Mutational analysis of a nanobody designed against a Bacillales phosphatase-domain protein

The target is a phosphotyrosine protein phosphatase I domain-containing protein from Bacillales, possibly represented here by a single domain. The site spans several β-strands, neighbouring loops and the end of the C-terminal helix.

Target sequence: MSKKPVRIYFLCIQNRCRSQIAEAFAKHYGKDNVIAESAGLEASDIHPLTIAVMKEIGIDISNHASKKIDMKTFLASNVIVKLCESLVERCPVVPFGITNVQWNILDPLEHSEGNIEALRKTRDEIENKVIDLLKGMNVPV

Starting nanobody (VHH) sequence: QLQLVESGGGLVQAGGSMRLSCAASRNIIAYEVGWHRQAPGKQRELVAKIFLDSADYADSVKGRFTISRDNTKNTVYLQMNSLKVEDTAVYYCAAREVGLKEVYWGQGTQVTVSS

The predicted pose of the binder on its target:
């Protein structure tokens, strides 16, 4: 029997930039070997520059939605990935048996909503971290 | 079958330091590896765990213990600083492949902290 897909849940505060990028790369590189989703503590709209920087590299996320954390999805996950440090005290406790990964990626929108170069750098950082995560789980990339 | 062998335990004075090693029989990159401990008459408890570069610690050891890994040696370490008498226990290495339920355990190594 083939190995079951690894379920990965990417979390940040608003699910409008960093976690959306991570989900997109996990789907792109992981294909059928992963089930990737993302969420935030708060629901919002995906930032337009998030869509733009992903489109620059051929990945269309224009139909993604920002969502609040769903506890059924959280508890069904094999891996929880926390992309920002401010989640530490606000995120649900990760139970034993679910792998907790902390990336603590800087918010590219902290200083300016229009700084596309900061988003490109963050996109590229997240791409590398997703690839490393998948390789670390023996997922073909 | 993955085999785990702990080493580095012994007797240490309170306030002192000790490093435990967990050597794996094969590559453990895809594994979450952790240290658990069991004091006499108590339940085994998680002390620290690591997967890739992400480590988690029990509240009782945060700031005093550091877990790390050397993938070229298939080895995970537990650096224990500022040791207290209540850290006295048998320390076990455990490994679980991410996404799977089976846990492999080592035989344990005794750590005794004297006052």
């Amino acid at each position: 029997m083939s190995k079951k897909p690894v379920r990965i849940y990417f979390l940040c505060i608003q699910n409008r930039c960093r976690s959306q990028i991570a989900e997109a790369f996990a789907k792109h590189y992981g294909k059928d070997n992963v089930i990737a989703e993302s969420a935030g503590l708060e629901a919002s709209d995906i930032h337009p520059l998030t869509i733009a920087v992903m489109k620059e590299i051929g990945i269309d996320i224009s139909n993604h939605a920002s969502k609040k954390i769903d506890m059924k999805t959280f508890l069904a996950s094999n891996v929880i990935v926390k992309l920002c440090e401010s989640l530490v005290e606000r995120c649900p406790v990760v139970p034993f048996g679910i792998t907790n990964v902390q990336w603590n990626i800087l918010d590219p929108l902290e200083h300016s909503e229009g700084n596309i170069e900061a988003l490109r750098k963050t996109r590229d950082e997240i791409e590398n971290k997703v690839i490393d995560l998948l390789k670390g789980m023996n997922v073909p990339v | 079958q993955l085999q785990l062998v702990e080493s580095g335990g012994g007797l240490v004075q309170a306030g002192g330091s000790m490093r435990l090693s967990c050597a794996a029989s094969r590559n453990i990159i895809a594994y979450e590896v952790g240290w658990h401990r069991q004091a006499p008459g108590k339940q085994r408890e998680l002390v620290a765990k690591i997967f890739l570069d992400s480590a988690d610690y029990a509240d009782s050891v945060k700031g005093r213990f550091t877990i790390s890994r050397d993938n070229t040696k298939n080895t995970v370490y537990l650096q224990m600083n500022s040791l207290k008498v209540e850290d006295t226990a048998v320390y076990y290495c455990a490994a679980r492949e991410v996404g799977l339920k089976e846990v492999y355990w080592g035989q344990g190594t005794q750590v005794t902290v004297s006052s």

All structures and effects on binding described here are computational predictions, not laboratory measurements. Residues are numbered sequentially along each chain rather than by an antibody scheme. Mutations are always in the binder, and each mutant is built on and compared with the best design so far. The starting nanobody cannot be placed on the target with confidence.

1. A30V, in CDR1, is predicted to strengthen binding. The nanobody now adopts a defined pose, with Val30 resting against target Gly136 and Asn138 at the end of the helix. The branched side chain plausibly covers this surface better than alanine's methyl group can. A30V is carried forward.

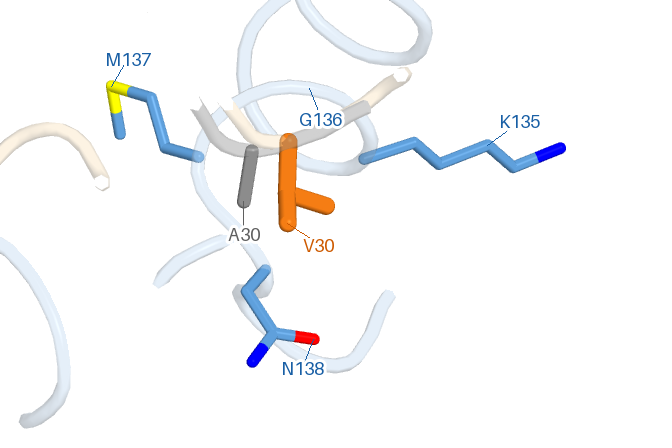
A30V beside target Lys135, Gly136, Met137 and Asn138, with the old side chain in gray, the new one in orange and target residues in blue. Each close-up shows one of several predicted models, with close polar atoms joined by dashes; only those that persist from model to model count as bonds in the text.

2. With S54G in CDR2 and V98A in CDR3, predicted affinity falls sharply. Beforehand, Ser54 hydrogen-bonds to the backbone of target Gln102 and Val98 lies against target Met137; afterwards, no reliable pose remains. The loss of the hydroxyl, the reduced hydrophobic surface or both could be responsible.

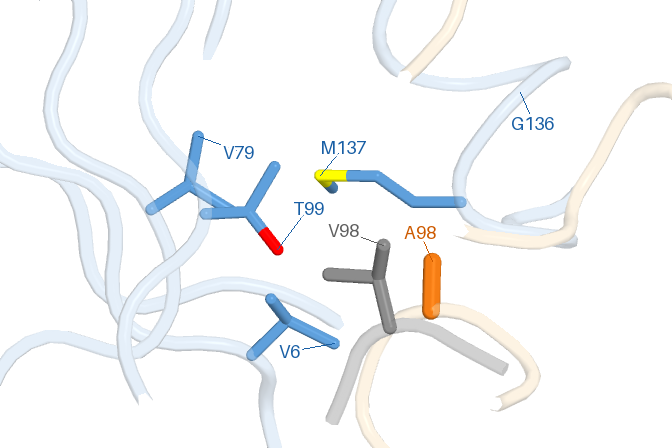
V98A laid onto the earlier design's pose, near target Val6, Val79, Thr99 and Met137.

3. V30L together with G99Y, in CDR3, is predicted to weaken binding greatly. Val30 had fitted against target Gly136 and Asn138, while Gly99 only grazed target Asn78. The mutant cannot be placed confidently. Both mutations add bulk, and tyrosine also removes glycine's backbone freedom, so crowding or loop strain is possible, though neither mutation is isolated.

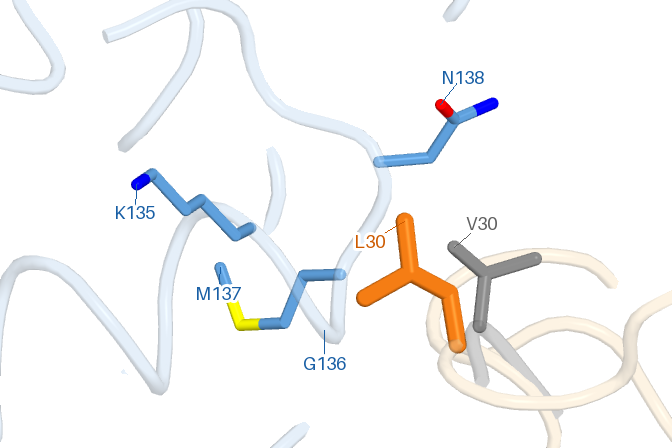
V30L superimposed on the earlier design's pose, beside target Gly136, Met137 and Asn138.

4. The modelled interaction gets weaker with K49S in CDR2 and L100Q in CDR3. In the best design so far, Lys49 donates hydrogen bonds to the backbone of target Phe96 and Ile98, and Leu100 leans on target Lys3. The mutant's pose is uncertain. Serine is probably too short to reach those carbonyls, but the more polar glutamine may also contribute.

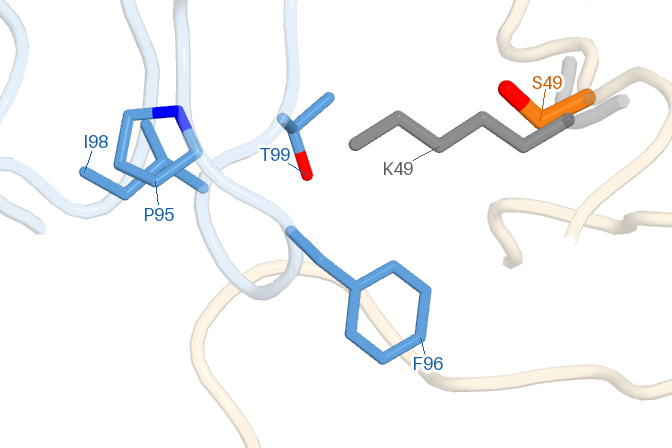
K49S with target Pro95, Phe96, Ile98 and Thr99.

5. R96H, in CDR3, is predicted to destabilize the complex severely. Arg96 makes only glancing contact with target Phe96, Gly97 and Thr99, yet the shorter, mostly neutral histidine leaves the nanobody without a dependable pose. These light contacts do not explain so large an effect.

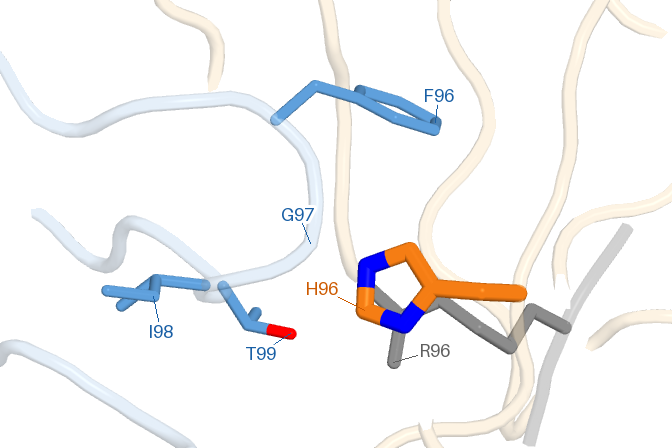
R96H beside target Phe96, Gly97, Ile98 and Thr99.

6. L52K, in CDR2, makes predicted affinity fall steeply. Leu52 forms a hydrophobic contact with Leu133 on the target helix, whereas the lysine mutant has no well-defined placement. A charged group is probably costly to bury against this surface, even with target Asp132 nearby.

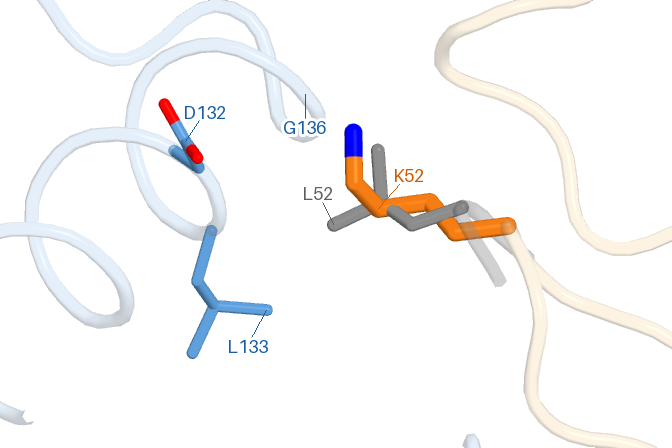
L52K with target Asp132, Leu133 and Gly136.

7. F51S, also in CDR2, is predicted to weaken binding drastically. The Phe51 ring bridges target Thr99 and Val101 on the strand and Leu133 and Gly136 on the helix. With serine, the pose becomes unreliable, most likely because a small polar side chain cannot fill this largely nonpolar space.

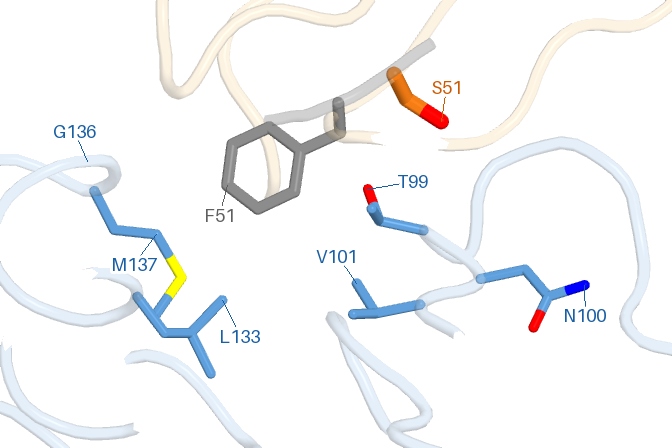
F51S among target Thr99, Val101, Leu133, Gly136 and Met137.

8. Combining S54I and D56Y in CDR2 makes the modelled interaction much weaker. Ser54 and Asp56 had formed hydrogen bonds along a target strand, to the Gln102 backbone and to Asn100 respectively. The mutant finds no convincing pose. Isoleucine cannot replace the hydroxyl's bond, and tyrosine may fit poorly beside Asn100, but their effects cannot be separated.

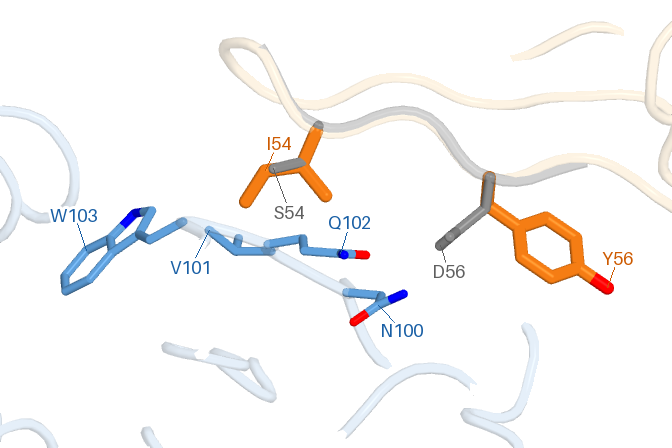
S54I and D56Y laid onto the earlier design's pose, along target Asn100, Val101, Gln102 and Trp103.

9. Predicted affinity falls with D56P and L100H. The original residues supply a hydrogen bond to target Asn100 and packing against target Lys3, respectively, and the mutant's placement is unresolved. Proline removes the carboxylate and constrains the backbone, although histidine could equally be the cause. The A30V mutant remains the best design so far.

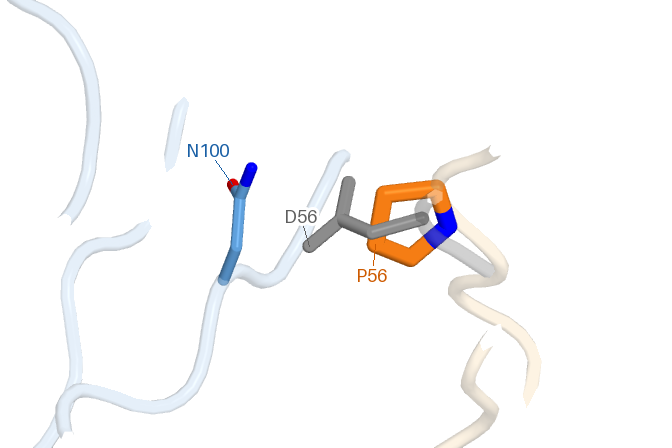
D56P next to target Asn100.

10. I29N, in CDR1, is predicted to stabilize the complex. Both isoleucine and asparagine merely brush target Gly136, so direct contacts do not account for the gain. Elsewhere, binder Arg96 acquires a hydrogen bond to the backbone of target Gly97, while binder Glu97 loses one to target Asn138, suggesting an indirect adjustment of the loops. I29N is kept alongside A30V.

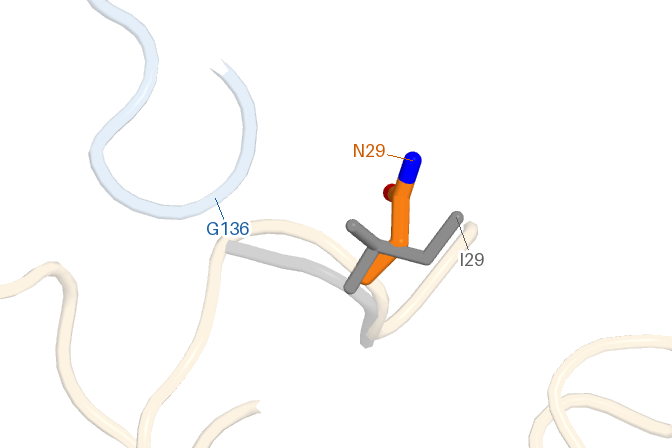
I29N next to target Gly136.

11. With G99E, the modelled interaction gets far weaker. Where glycine skims target Asn78, glutamate contacts target Lys3 and Val6 and forms a salt bridge with Lys3. Binder Arg96 also gains a hydrogen bond to target Thr99, and binder Val98 reaches Asn78. However, Lys3 loses its salt bridge with binder Glu97 and its contact with binder Leu100, and binder Phe51 parts from target Leu133. The new ion pair appears to displace more valuable interactions.

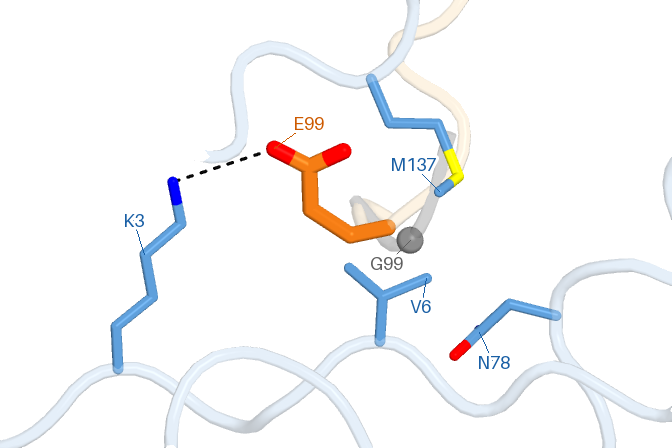
G99E with target Lys3, Val6, Asn78 and Met137.

12. Predicted affinity rises with S54Y and R96H together. Ser54 had touched target Val101 and bonded to the Gln102 backbone; Tyr54 keeps the Val101 contact and both packs against and hydrogen-bonds to target Trp103. His96 gives up arginine's bond to target Gly97 and makes no persistent contact. Meanwhile, binder Leu52 moves from target Leu133 to Gly136, binder Glu97 gains packing and a hydrogen bond with target Asn138, and binder Val98 leaves target Thr99. Tyrosine is the likelier source of the gain, since R96H alone is unfavorable in mutant 5, albeit in a background lacking I29N. Both mutations are carried forward.

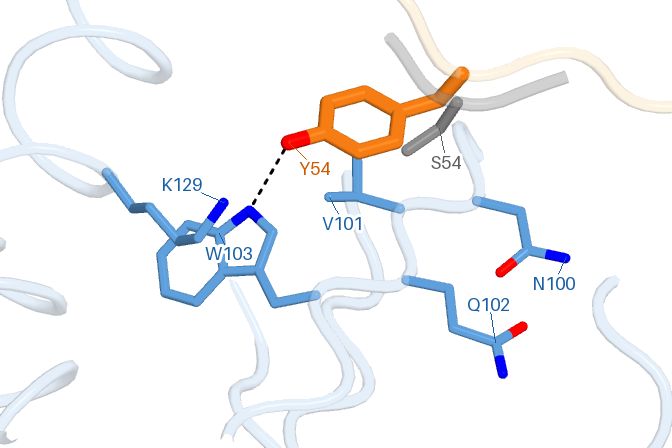
S54Y with target Val101, Gln102, Trp103 and Lys129.

13. F51I is predicted to destabilize the complex greatly. Phe51 at this stage contacts target Thr99, Val101, Leu133, Gly136 and Met137, and the isoleucine mutant has no trustworthy pose. Taken with F51S, this suggests that hydrophobicity alone is insufficient and that the ring's size and flat shape matter.

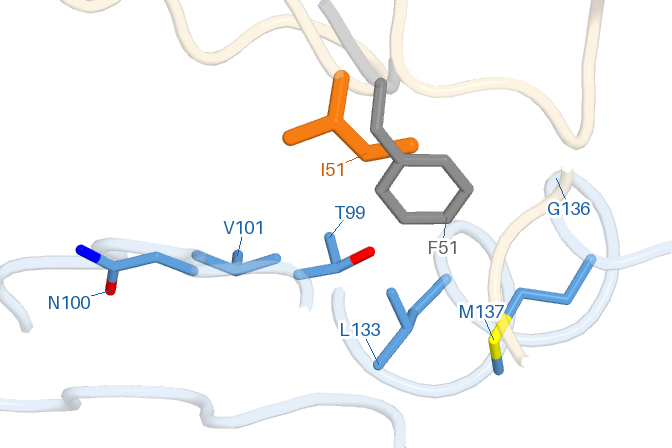
F51I among target Thr99, Val101, Leu133, Gly136 and Met137.

14. N29D with L52R is predicted to weaken binding sharply. Asn29 lightly touches target Gly136 and Leu52 sits against it, but the mutant cannot be positioned reliably. The result echoes L52K and is consistent with poor tolerance of positive charge at position 52, though Asp29 may share responsibility.

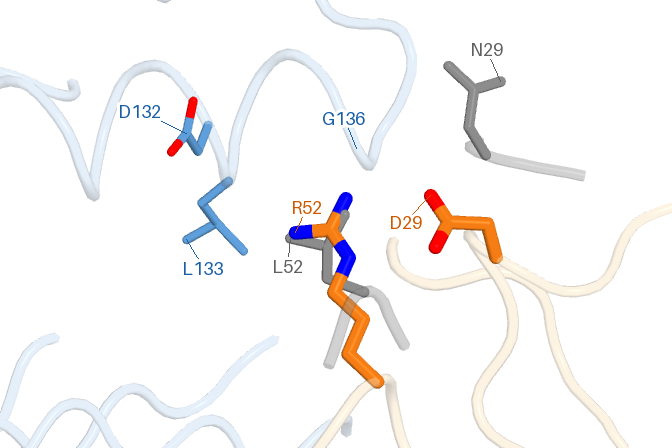
L52R and N29D near target Asp132, Leu133 and Gly136.

15. V30E and D56Q produce a large fall in predicted affinity. Valine's packing against target Asn138 gives way to faint glutamate contacts with Gly136, Met137 and Asn138. Gln56 packs against and hydrogen-bonds to target Asn100, which Asp56 by now hardly reaches. The pose also shifts: binder Glu32, His36 and Ala94 meet target Phe96, which loses its contact with binder Leu46 and its backbone bond from binder Lys49, and Glu32 no longer bonds to target Thr99. The new contacts apparently fail to compensate, and neither mutation is retained.

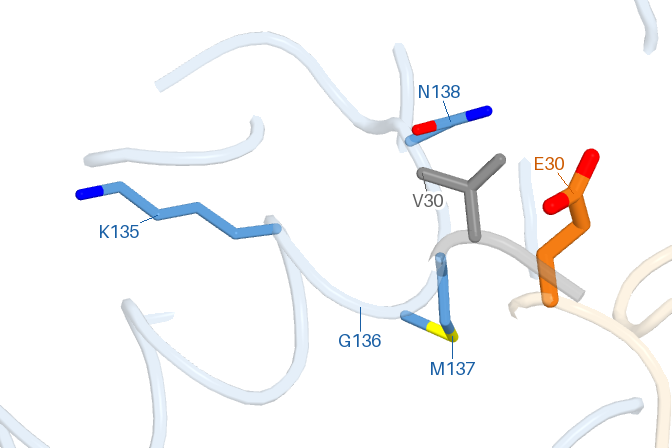
V30E beside target Lys135, Gly136, Met137 and Asn138.

The best design overall is mutant 12, which carries I29N, A30V, S54Y and R96H. Its predicted binding is far stronger than that of the starting nanobody, and its interface is modelled with moderate confidence.

Final sequence: QLQLVESGGGLVQAGGSMRLSCAASRNINVYEVGWHRQAPGKQRELVAKIFLDYADYADSVKGRFTISRDNTKNTVYLQMNSLKVEDTAVYYCAAHEVGLKEVYWGQGTQVTVSS

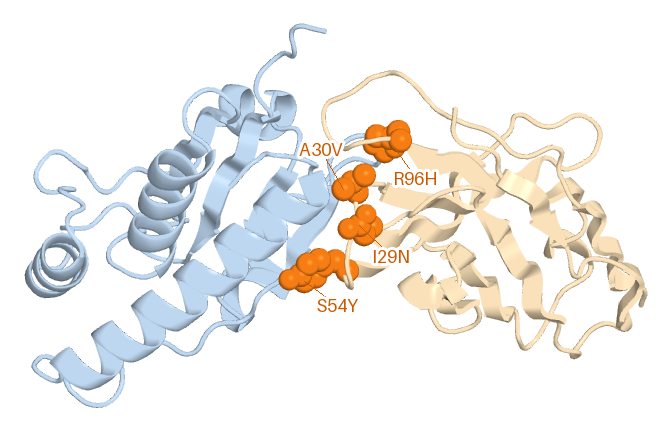
The whole final complex, with the target in pale blue, the binder in pale orange and side chains that differ from the start as orange spheres.

Against this target, the predictions favor an interface centred on CDR2. Binder position 51 is best served by phenylalanine, spanning the target's strand and helix, and position 52 by an uncharged, hydrophobic leucine against the helix. Tyrosine at 54 extends the interface to target Trp103. Compact valines at 30 and 98 cover target Asn138 and Met137, respectively.

Around this core, the favored design keeps binder Lys49 bonded to the backbone of target Phe96 and Ile98, binder Glu32 to target Thr99 and binder Glu97 to target Asn138, with framework Leu46 against target Phe96. None of these four binder residues is mutated in isolation. Asparagine is preferred to isoleucine at 29, probably for indirect reasons, and histidine at 96 is supported only in the company of Asn29 and Tyr54.

The predictions argue against smaller side chains at 51, positive charge at 52 and glutamate at 99, which seems to compete with binder Glu97 for target Lys3. Paired mutations also caution, less conclusively, against leucine or glutamate at 30, tyrosine at 99 and replacing Lys49, Asp56, Val98 or Leu100. Added contacts are not enough in themselves: the modelled complex fares best when the Phe51 packing and the hydrogen bonds around it stay in place.